# Shaping a minibinder against the ADP-ribose pyrophosphatase YjhB

The binder covers a surface of YjhB, a NUDIX-family enzyme from Actinomycetes, that spans several strands, the C-terminal helix and neighbouring loops. The binder itself has 69 residues, with three helices joined by loops.

Target sequence: MPAILLRAGSPFAQVWWRIRRPTTFGVKALVRQADGRFLVVRHSYADTRRWALPGGGYKPARETPAEAAARELHEELGLVLAPESFTVLDTTVTTLEGKHDTLTILTALATSDAFTLSPELAEARWLTSLDELGDAPLSQWLLRALARAN

Starting binder: QPLPSSEELRAEFDRRLRYDQRRRRREPSSAGPRNPPERPEFLSPEGTAFFKRLVRLIQARKAAERAAQ

In silico complex, binder last:
Amino acid sequence: MPAILLRAGSPFAQVWWRIRRPTTFGVKALVRQADGRFLVVRHSYADTRRWALPGGGYKPARETPAEAAARELHEELGLVLAPESFTVLDTTVTTLEGKHDTLTILTALATSDAFTLSPELAEARWLTSLDELGDAPLSQWLLRALARAN
Amino acid sequence: QPLPSSEELRAEFDRRLRYDQRRRRREPSSAGPRNPPERPEFLSPEGTAFFKRLVRLIQARKAAERAAQ
Repeated sequence: MPAILLRAGSPFAQVWWRIRRPTTFGVKALVRQADGRFLVVRHSYADTRRWALPGGGYKPARETPAEAAARELHEELGLVLAPESFTVLDTTVTTLEGKHDTLTILTALATSDAFTLSPELAEARWLTSLDELGDAPLSQWLLRALARAN
Repeated sequence: QPLPSSEELRAEFDRRLRYDQRRRRREPSSAGPRNPPERPEFLSPEGTAFFKRLVRLIQARKAAERAAQ
């Protein structure tokens, strides 16, 4: 944010603060095993054929992105991961249909490959490679996470 | 033929994402009364295929860098 736009009382600062305040926040988690496998999911609704990362929405007043990722993995998959085990890969702000959305993509190493699906997930898999999914539709956020991961 | 650098690939990824985002003027995703677990997907099938190729190139470069140690 430019310093001149941050000065108190400035008309640009007031507009900028209102425009800059995102209305929604989300997390996506690239969970990996030490052997290089990574976790993908399909949801029970919406685009059910698409493989994606687990995750969900959160309120930044209530939790950090890492806390949200840990909570969502536990809720959706029964995975128990400490928030401290997550590293941020990317944060993207998009404006779609007049709404600001901030997505934080995180990664963590799991110590177990066991999971228990919540009803909102149709399937979860540990993959070595995207080639295992053939021509199935893939989430852009899964692709972005894999591009940024080491 | 040399692989593009990781920075070049990431920049191309971001350019394509912005391009596809501007081209897709669709209604909101199926984000109904529940918290949707999935962010809106606005890439075309062609954009998705392009990004899959970019991911494979990035991963091949990383594998080559590890083998060179």

All structures and outcomes here come from computational prediction, not measurement. Each variant makes one or two swaps in the incumbent, the best design so far.

## D14R/E41D

Binder Asp14 in helix 1 becomes arginine, and Glu41 in helix 2 becomes aspartate. Their original contacts are unknown, because the starting design cannot be placed reliably. The variant comes out behind in the prediction. Its placement is also uncertain, leaving no structural explanation.

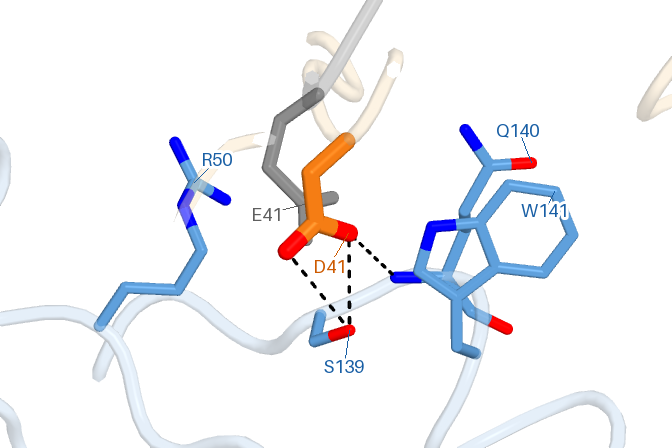
E41D near target Arg50, Ser139, Gln140 and Trp141, with the old side chain gray, the new one orange and target residues blue. Each close-up shows one of several predicted models, with close polar atoms joined by dashes; some don't hold up in repeat predictions, and the text doesn't count them.

## F42E/K52H

Glutamate replaces loop residue Phe42, and histidine replaces Lys52 in helix 3, again without known contacts. This pair falls behind the starting design. No dependable binding mode emerges to show why.

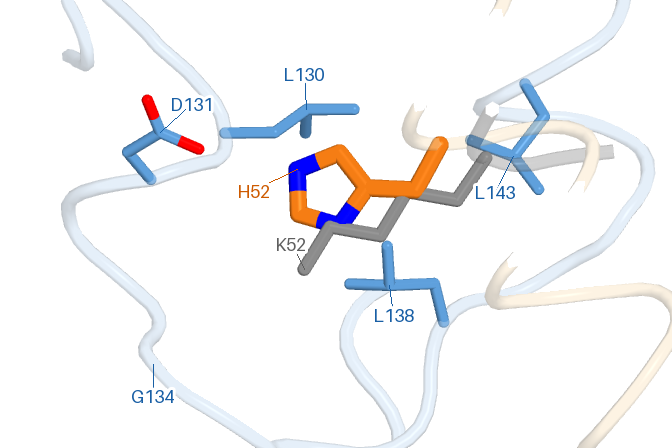
K52H beside target Leu130, Asp131, Gly134 and Leu138.

## P37H/F42Y

Pro37 in helix 2 becomes histidine and Phe42 becomes tyrosine, still in the unplaced starting design. The prediction puts this variant ahead, making it the incumbent. The binder now has a defined position, yet neither new residue holds a consistent target contact, so the benefit may be conformational.

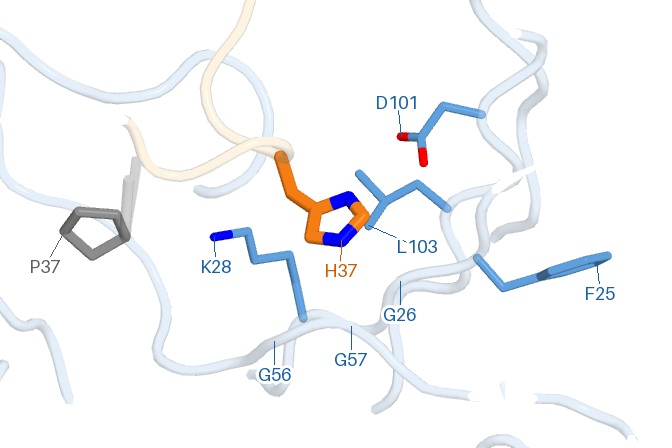
P37H near target Phe25, Lys28, Asp101 and Leu103, with the old binder laid onto the new pose.

## D14W

Binder Asp14, which now forms a salt bridge with target Arg148, becomes tryptophan. The variant lands far behind and can no longer be placed reliably. A bulky neutral ring cannot replace the charge pairing, which probably helps anchor helix 1.

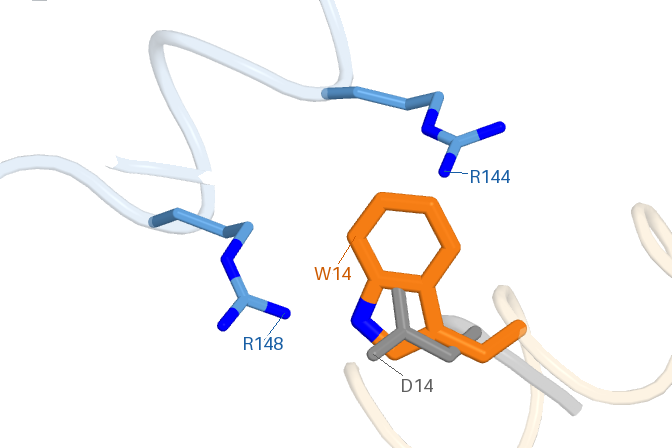
D14W beside target Arg144 and Arg148.

## L17P/Y42H

Proline replaces Leu17, which grazes target Gln140 and Arg144, and histidine replaces Tyr42, which has no regular partner. The result trails the incumbent by a wide margin. Its placement is uncertain, plausibly because proline breaks the backbone hydrogen bonding of helix 1, though histidine may contribute.

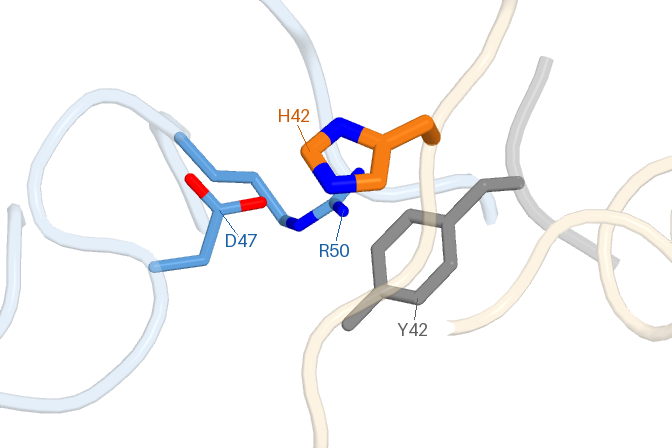
Y42H near target Asp47 and Arg50.

## F13I/P33I

Isoleucine replaces both Phe13, which rests against target Leu143, Arg144 and Ala147, and Pro33, a loop residue without lasting contact. The variant comes out behind, with no dependable placement. A smaller, β-branched side chain at position 13 may cover the target helix poorly, but the loop swap could also matter.

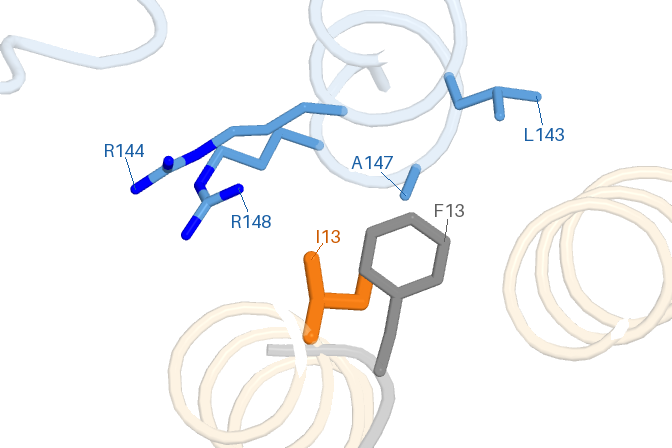
F13I facing target Leu143, Arg144 and Ala147.

## Q21A/K52S

Binder Gln21, hydrogen-bonded to target Gln140, becomes alanine. Binder Lys52, which lies against target Leu130 and Leu138 and bonds to the Gly134 backbone, becomes serine. The prediction places the pair behind. The binder shifts, Ala21 has no stable contact, and Ser52 only brushes target Leu138 and Leu143. Both replacements seem too short to keep the earlier interactions.

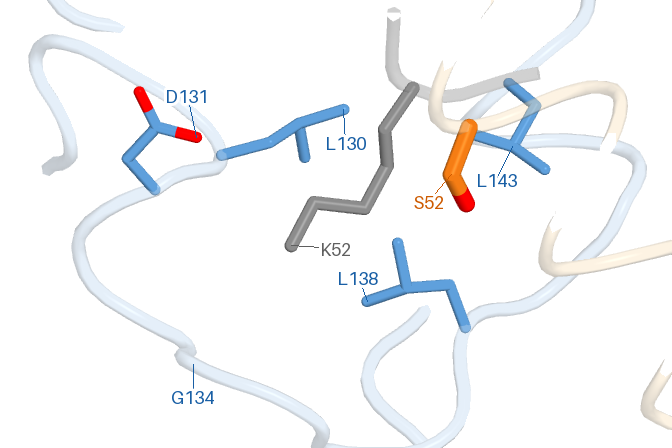
K52S among target Leu130, Gly134, Leu138 and Leu143.

## D14S/P33F

Serine replaces Asp14, the partner of target Arg148, while the unengaged Pro33 becomes phenylalanine. This variant drops far behind and loses its defined position. Removing the salt bridge is a likely cause, although the loop also loses a rigid proline.

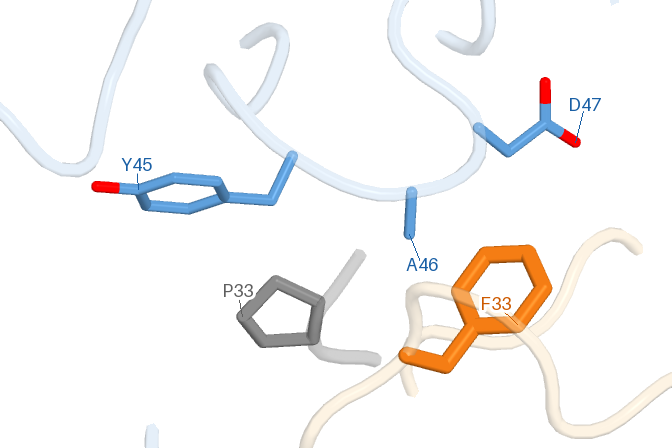
P33F near target Tyr45, Ala46 and Asp47, with the variant laid onto the earlier pose.

## A31D

Loop residue Ala31, which has no consistent target contact, becomes aspartate. The two designs come out about level, and the incumbent stays. Aspartate finds no partner either, which probably explains the tolerance.

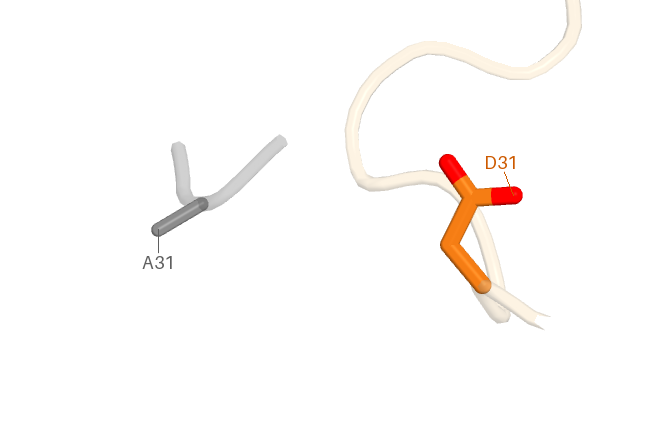
A31D, with the old binder laid onto the new pose and no target residue close enough to draw.

## P40L/Y42F

Pro40 in helix 2, lightly touching target Gln140, becomes leucine, and the unpartnered Tyr42 reverts to phenylalanine. The variant moves ahead, and both swaps carry forward.

The binder repositions. Leu40 meets target Thr94 and makes a backbone hydrogen bond to Gln140, while Phe42 settles against target Arg50, Leu138 and Ser139. Binder Asn35 also reaches target Thr24, and binder Pro36 reaches Thr94 and Leu96. Broader packing probably explains the gain, which cannot be assigned to either swap alone.

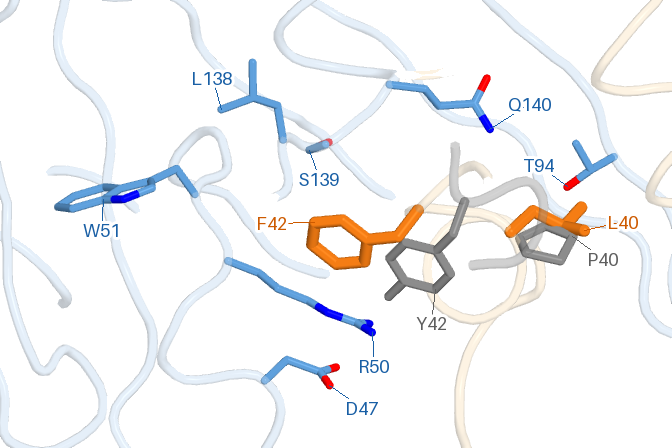
P40L/Y42F with target Arg50, Thr94, Leu138, Ser139 and Gln140.

## R10N/F42L

Asparagine replaces Arg10, which pairs with target Asp90 and leans on Arg148, close to the like charges of that residue and Arg144. Leucine replaces Phe42 against target Arg50, Leu138 and Ser139. The prediction leaves this variant far behind.

Asn10 only skims Arg148, and Leu42 contacts target Arg50 and Pro137. The lost salt bridge and ring packing apparently outweigh gains elsewhere, including a bridge from binder Glu41 to Arg50.

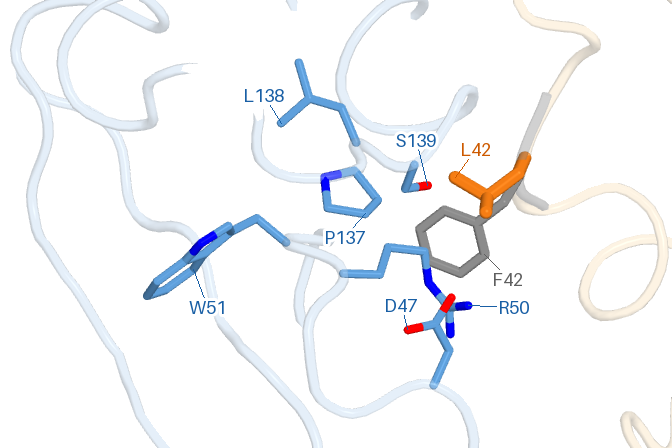
F42L near target Arg50, Pro137, Leu138 and Ser139.

## R25L/N35P

Arg25 in helix 1, just touching target Leu96, becomes leucine, and loop residue Asn35, against target Thr24, becomes proline. The pair comes out ahead and is kept.

Leu25 grazes target Thr94 and Leu96, while Pro35 retains the Thr24 contact. Binder Leu17 now packs against target Gln140 and Gln21 regains its bond there, although binder Pro36 leaves target Lys99. A stiffer loop and a nonpolar neighbour for Leu96 may help seat the binder.

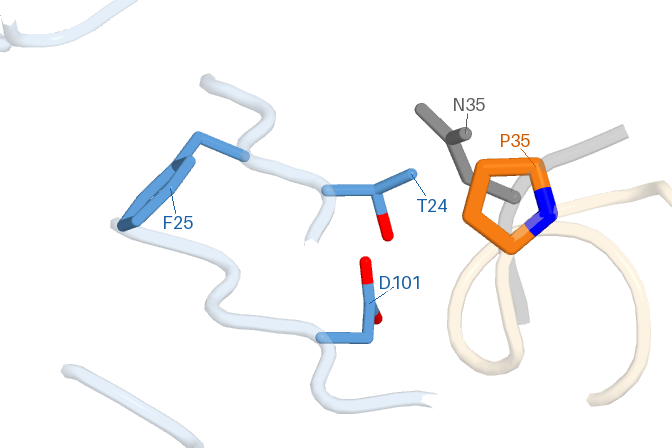
N35P beside target Thr24, Phe25 and Asp101.

## S29K

Loop residue Ser29, with no stable target contact, becomes lysine. The variant finishes far behind. Lys29 has no partner either, but binder Pro35, Pro36 and Phe42 lose target Thr24, Thr94 and Leu138, respectively. New contacts appear, including a salt bridge from binder Arg39 to target Glu97. The harm seems indirect, perhaps through altered loop shape.

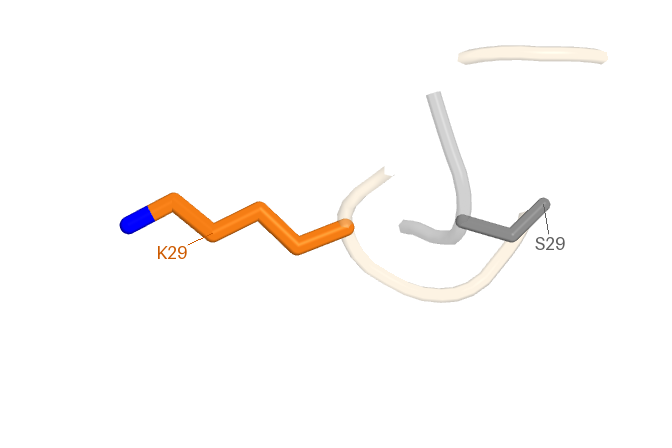
S29K, with the old binder laid onto the new pose and no target residue within drawing range.

## L25H/E41I

Histidine replaces Leu25, which brushes target Thr94 and Leu96, and isoleucine replaces Glu41. That glutamate forms a salt bridge with target Lys28, hydrogen-bonds to Ser139 and the Gln140 backbone, and lies against Trp141. In the prediction, the variant falls far behind.

His25 has no lasting contact, Ile41 merely rests on Gln140, and binder Leu17, Leu40 and Phe42 each lose an interaction. Losing the glutamate's polar network is the likeliest cause, though this variant does not isolate it.

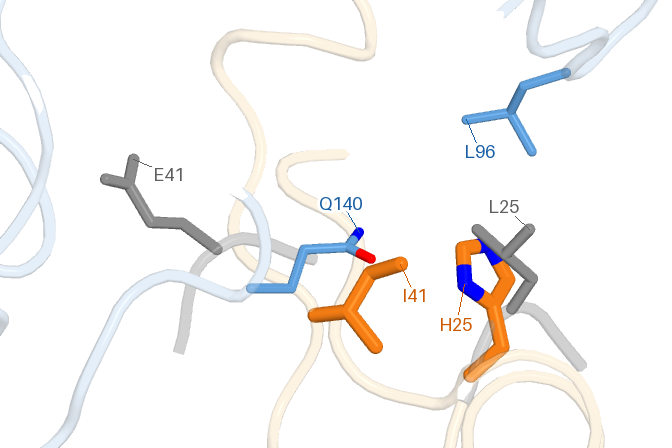
L25H/E41I with target Leu96 and Gln140, the old binder laid onto the new pose.

## Q21N

Binder Gln21, which both packs against and hydrogen-bonds to target Gln140, shortens to asparagine. This swap pulls ahead and joins the incumbent. Asn21 keeps the hydrogen bond, while binder Leu43 and Thr48 gain bonds to the backbone of target Leu138. The shorter amide may let the binder settle closer while preserving a bond that alanine cannot make.

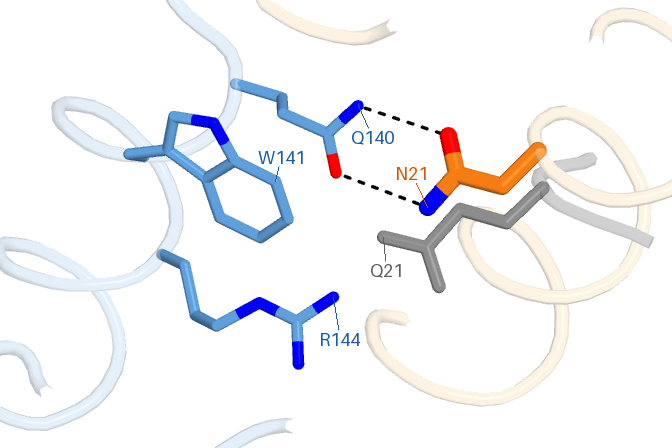
Q21N beside target Gln140, Trp141 and Arg144.

## D14T/E41F

Threonine replaces Asp14 and phenylalanine replaces Glu41, the salt-bridge partners of target Arg148 and Lys28, respectively. The variant ends up far behind. Thr14 scarcely reaches Arg148, Phe41 lies against target Ser139 and Gln140, and binder Phe42 loses target Ala52, Leu138 and Ser139. Neutral side chains appear to be poor substitutes for these charge pairs.

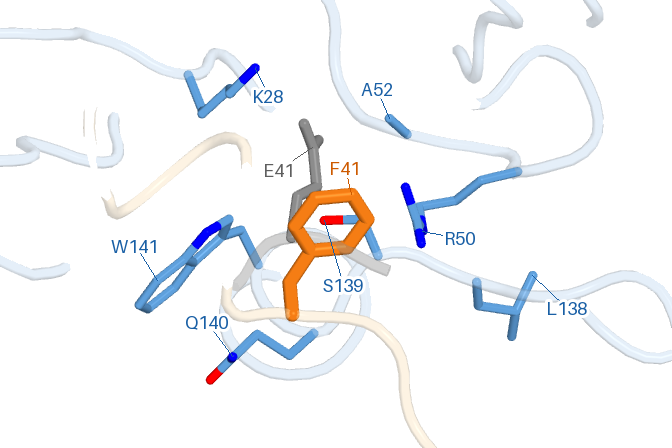
E41F among target Lys28, Ser139, Gln140 and Trp141.

## F13M/L43A

Methionine replaces Phe13 against target Leu143, Arg144 and Ala147. Alanine replaces Leu43, which contacts target Gln140 and shares a backbone hydrogen bond with Leu138. The prediction puts the variant behind.

Met13 keeps the same partners, but Ala43 only grazes Leu138, and binder Thr48 loses its bond there. This suggests a loosened loop, without excluding a cost from removing the aromatic ring.

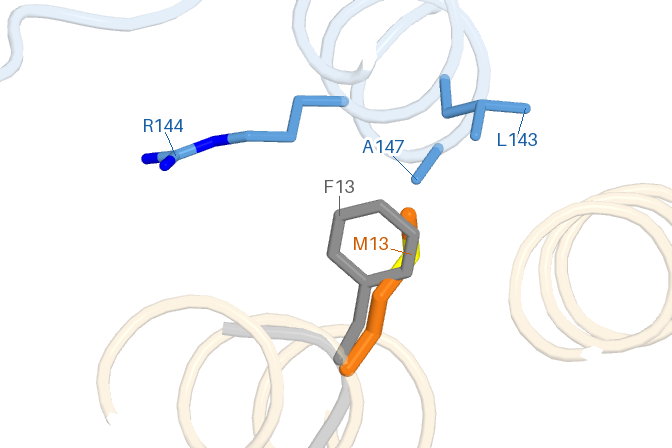
F13M facing target Leu143, Arg144 and Ala147.

## The resulting design

The best design overall carries Q21N/R25L/N35P/P37H/P40L, with Phe42 restored, and comes out far ahead of the start with a confidently predicted interface.

Final binder: QPLPSSEELRAEFDRRLRYDNRRRLREPSSAGPRPPHERLEFLSPEGTAFFKRLVRLIQARKAAERAAQ

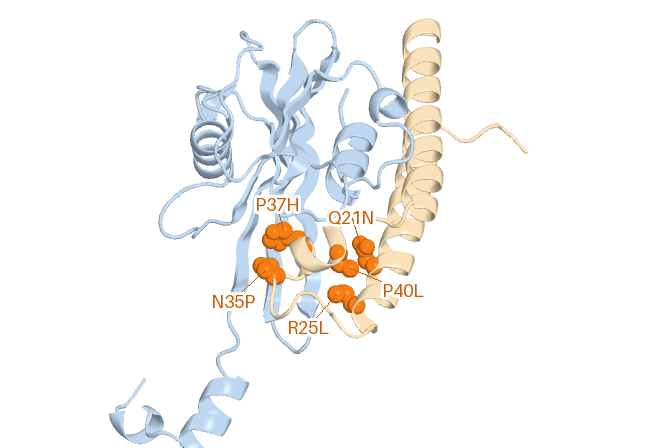
The final complex, with the target pale blue, the binder pale orange and side chains that differ from the start as orange spheres.

## What this target wants from a binder

The predictions favor acidic side chains opposite target Arg148 and Lys28, supplied by Asp14 and Glu41. They also favor a short amide at position 21 for target Gln140 and, on evidence from paired swaps, phenylalanine at positions 13 and 42.

Over the target's strands, the modelled binder uses nonpolar Leu25, Pro35 and Pro36. His37, initially without a partner, ends up bonding to target Asp101 and packing against Leu103 and Trp141. Binder Leu40, Leu43 and Thr48 hydrogen-bond along target Leu138 to Gln140. In helix 3, the long Lys52 spans target Leu130 and Leu138, while the untested Val55 and Ile58 cover the target's last helix and Arg56 pairs with its Asp131.

The predictions disfavor removing either acid, placing proline within helix 1, trimming positions 43 or 52, and putting lysine at position 29, even though that position lies off the interface. Of these, only the costs at positions 14 and 29 are shown by single swaps.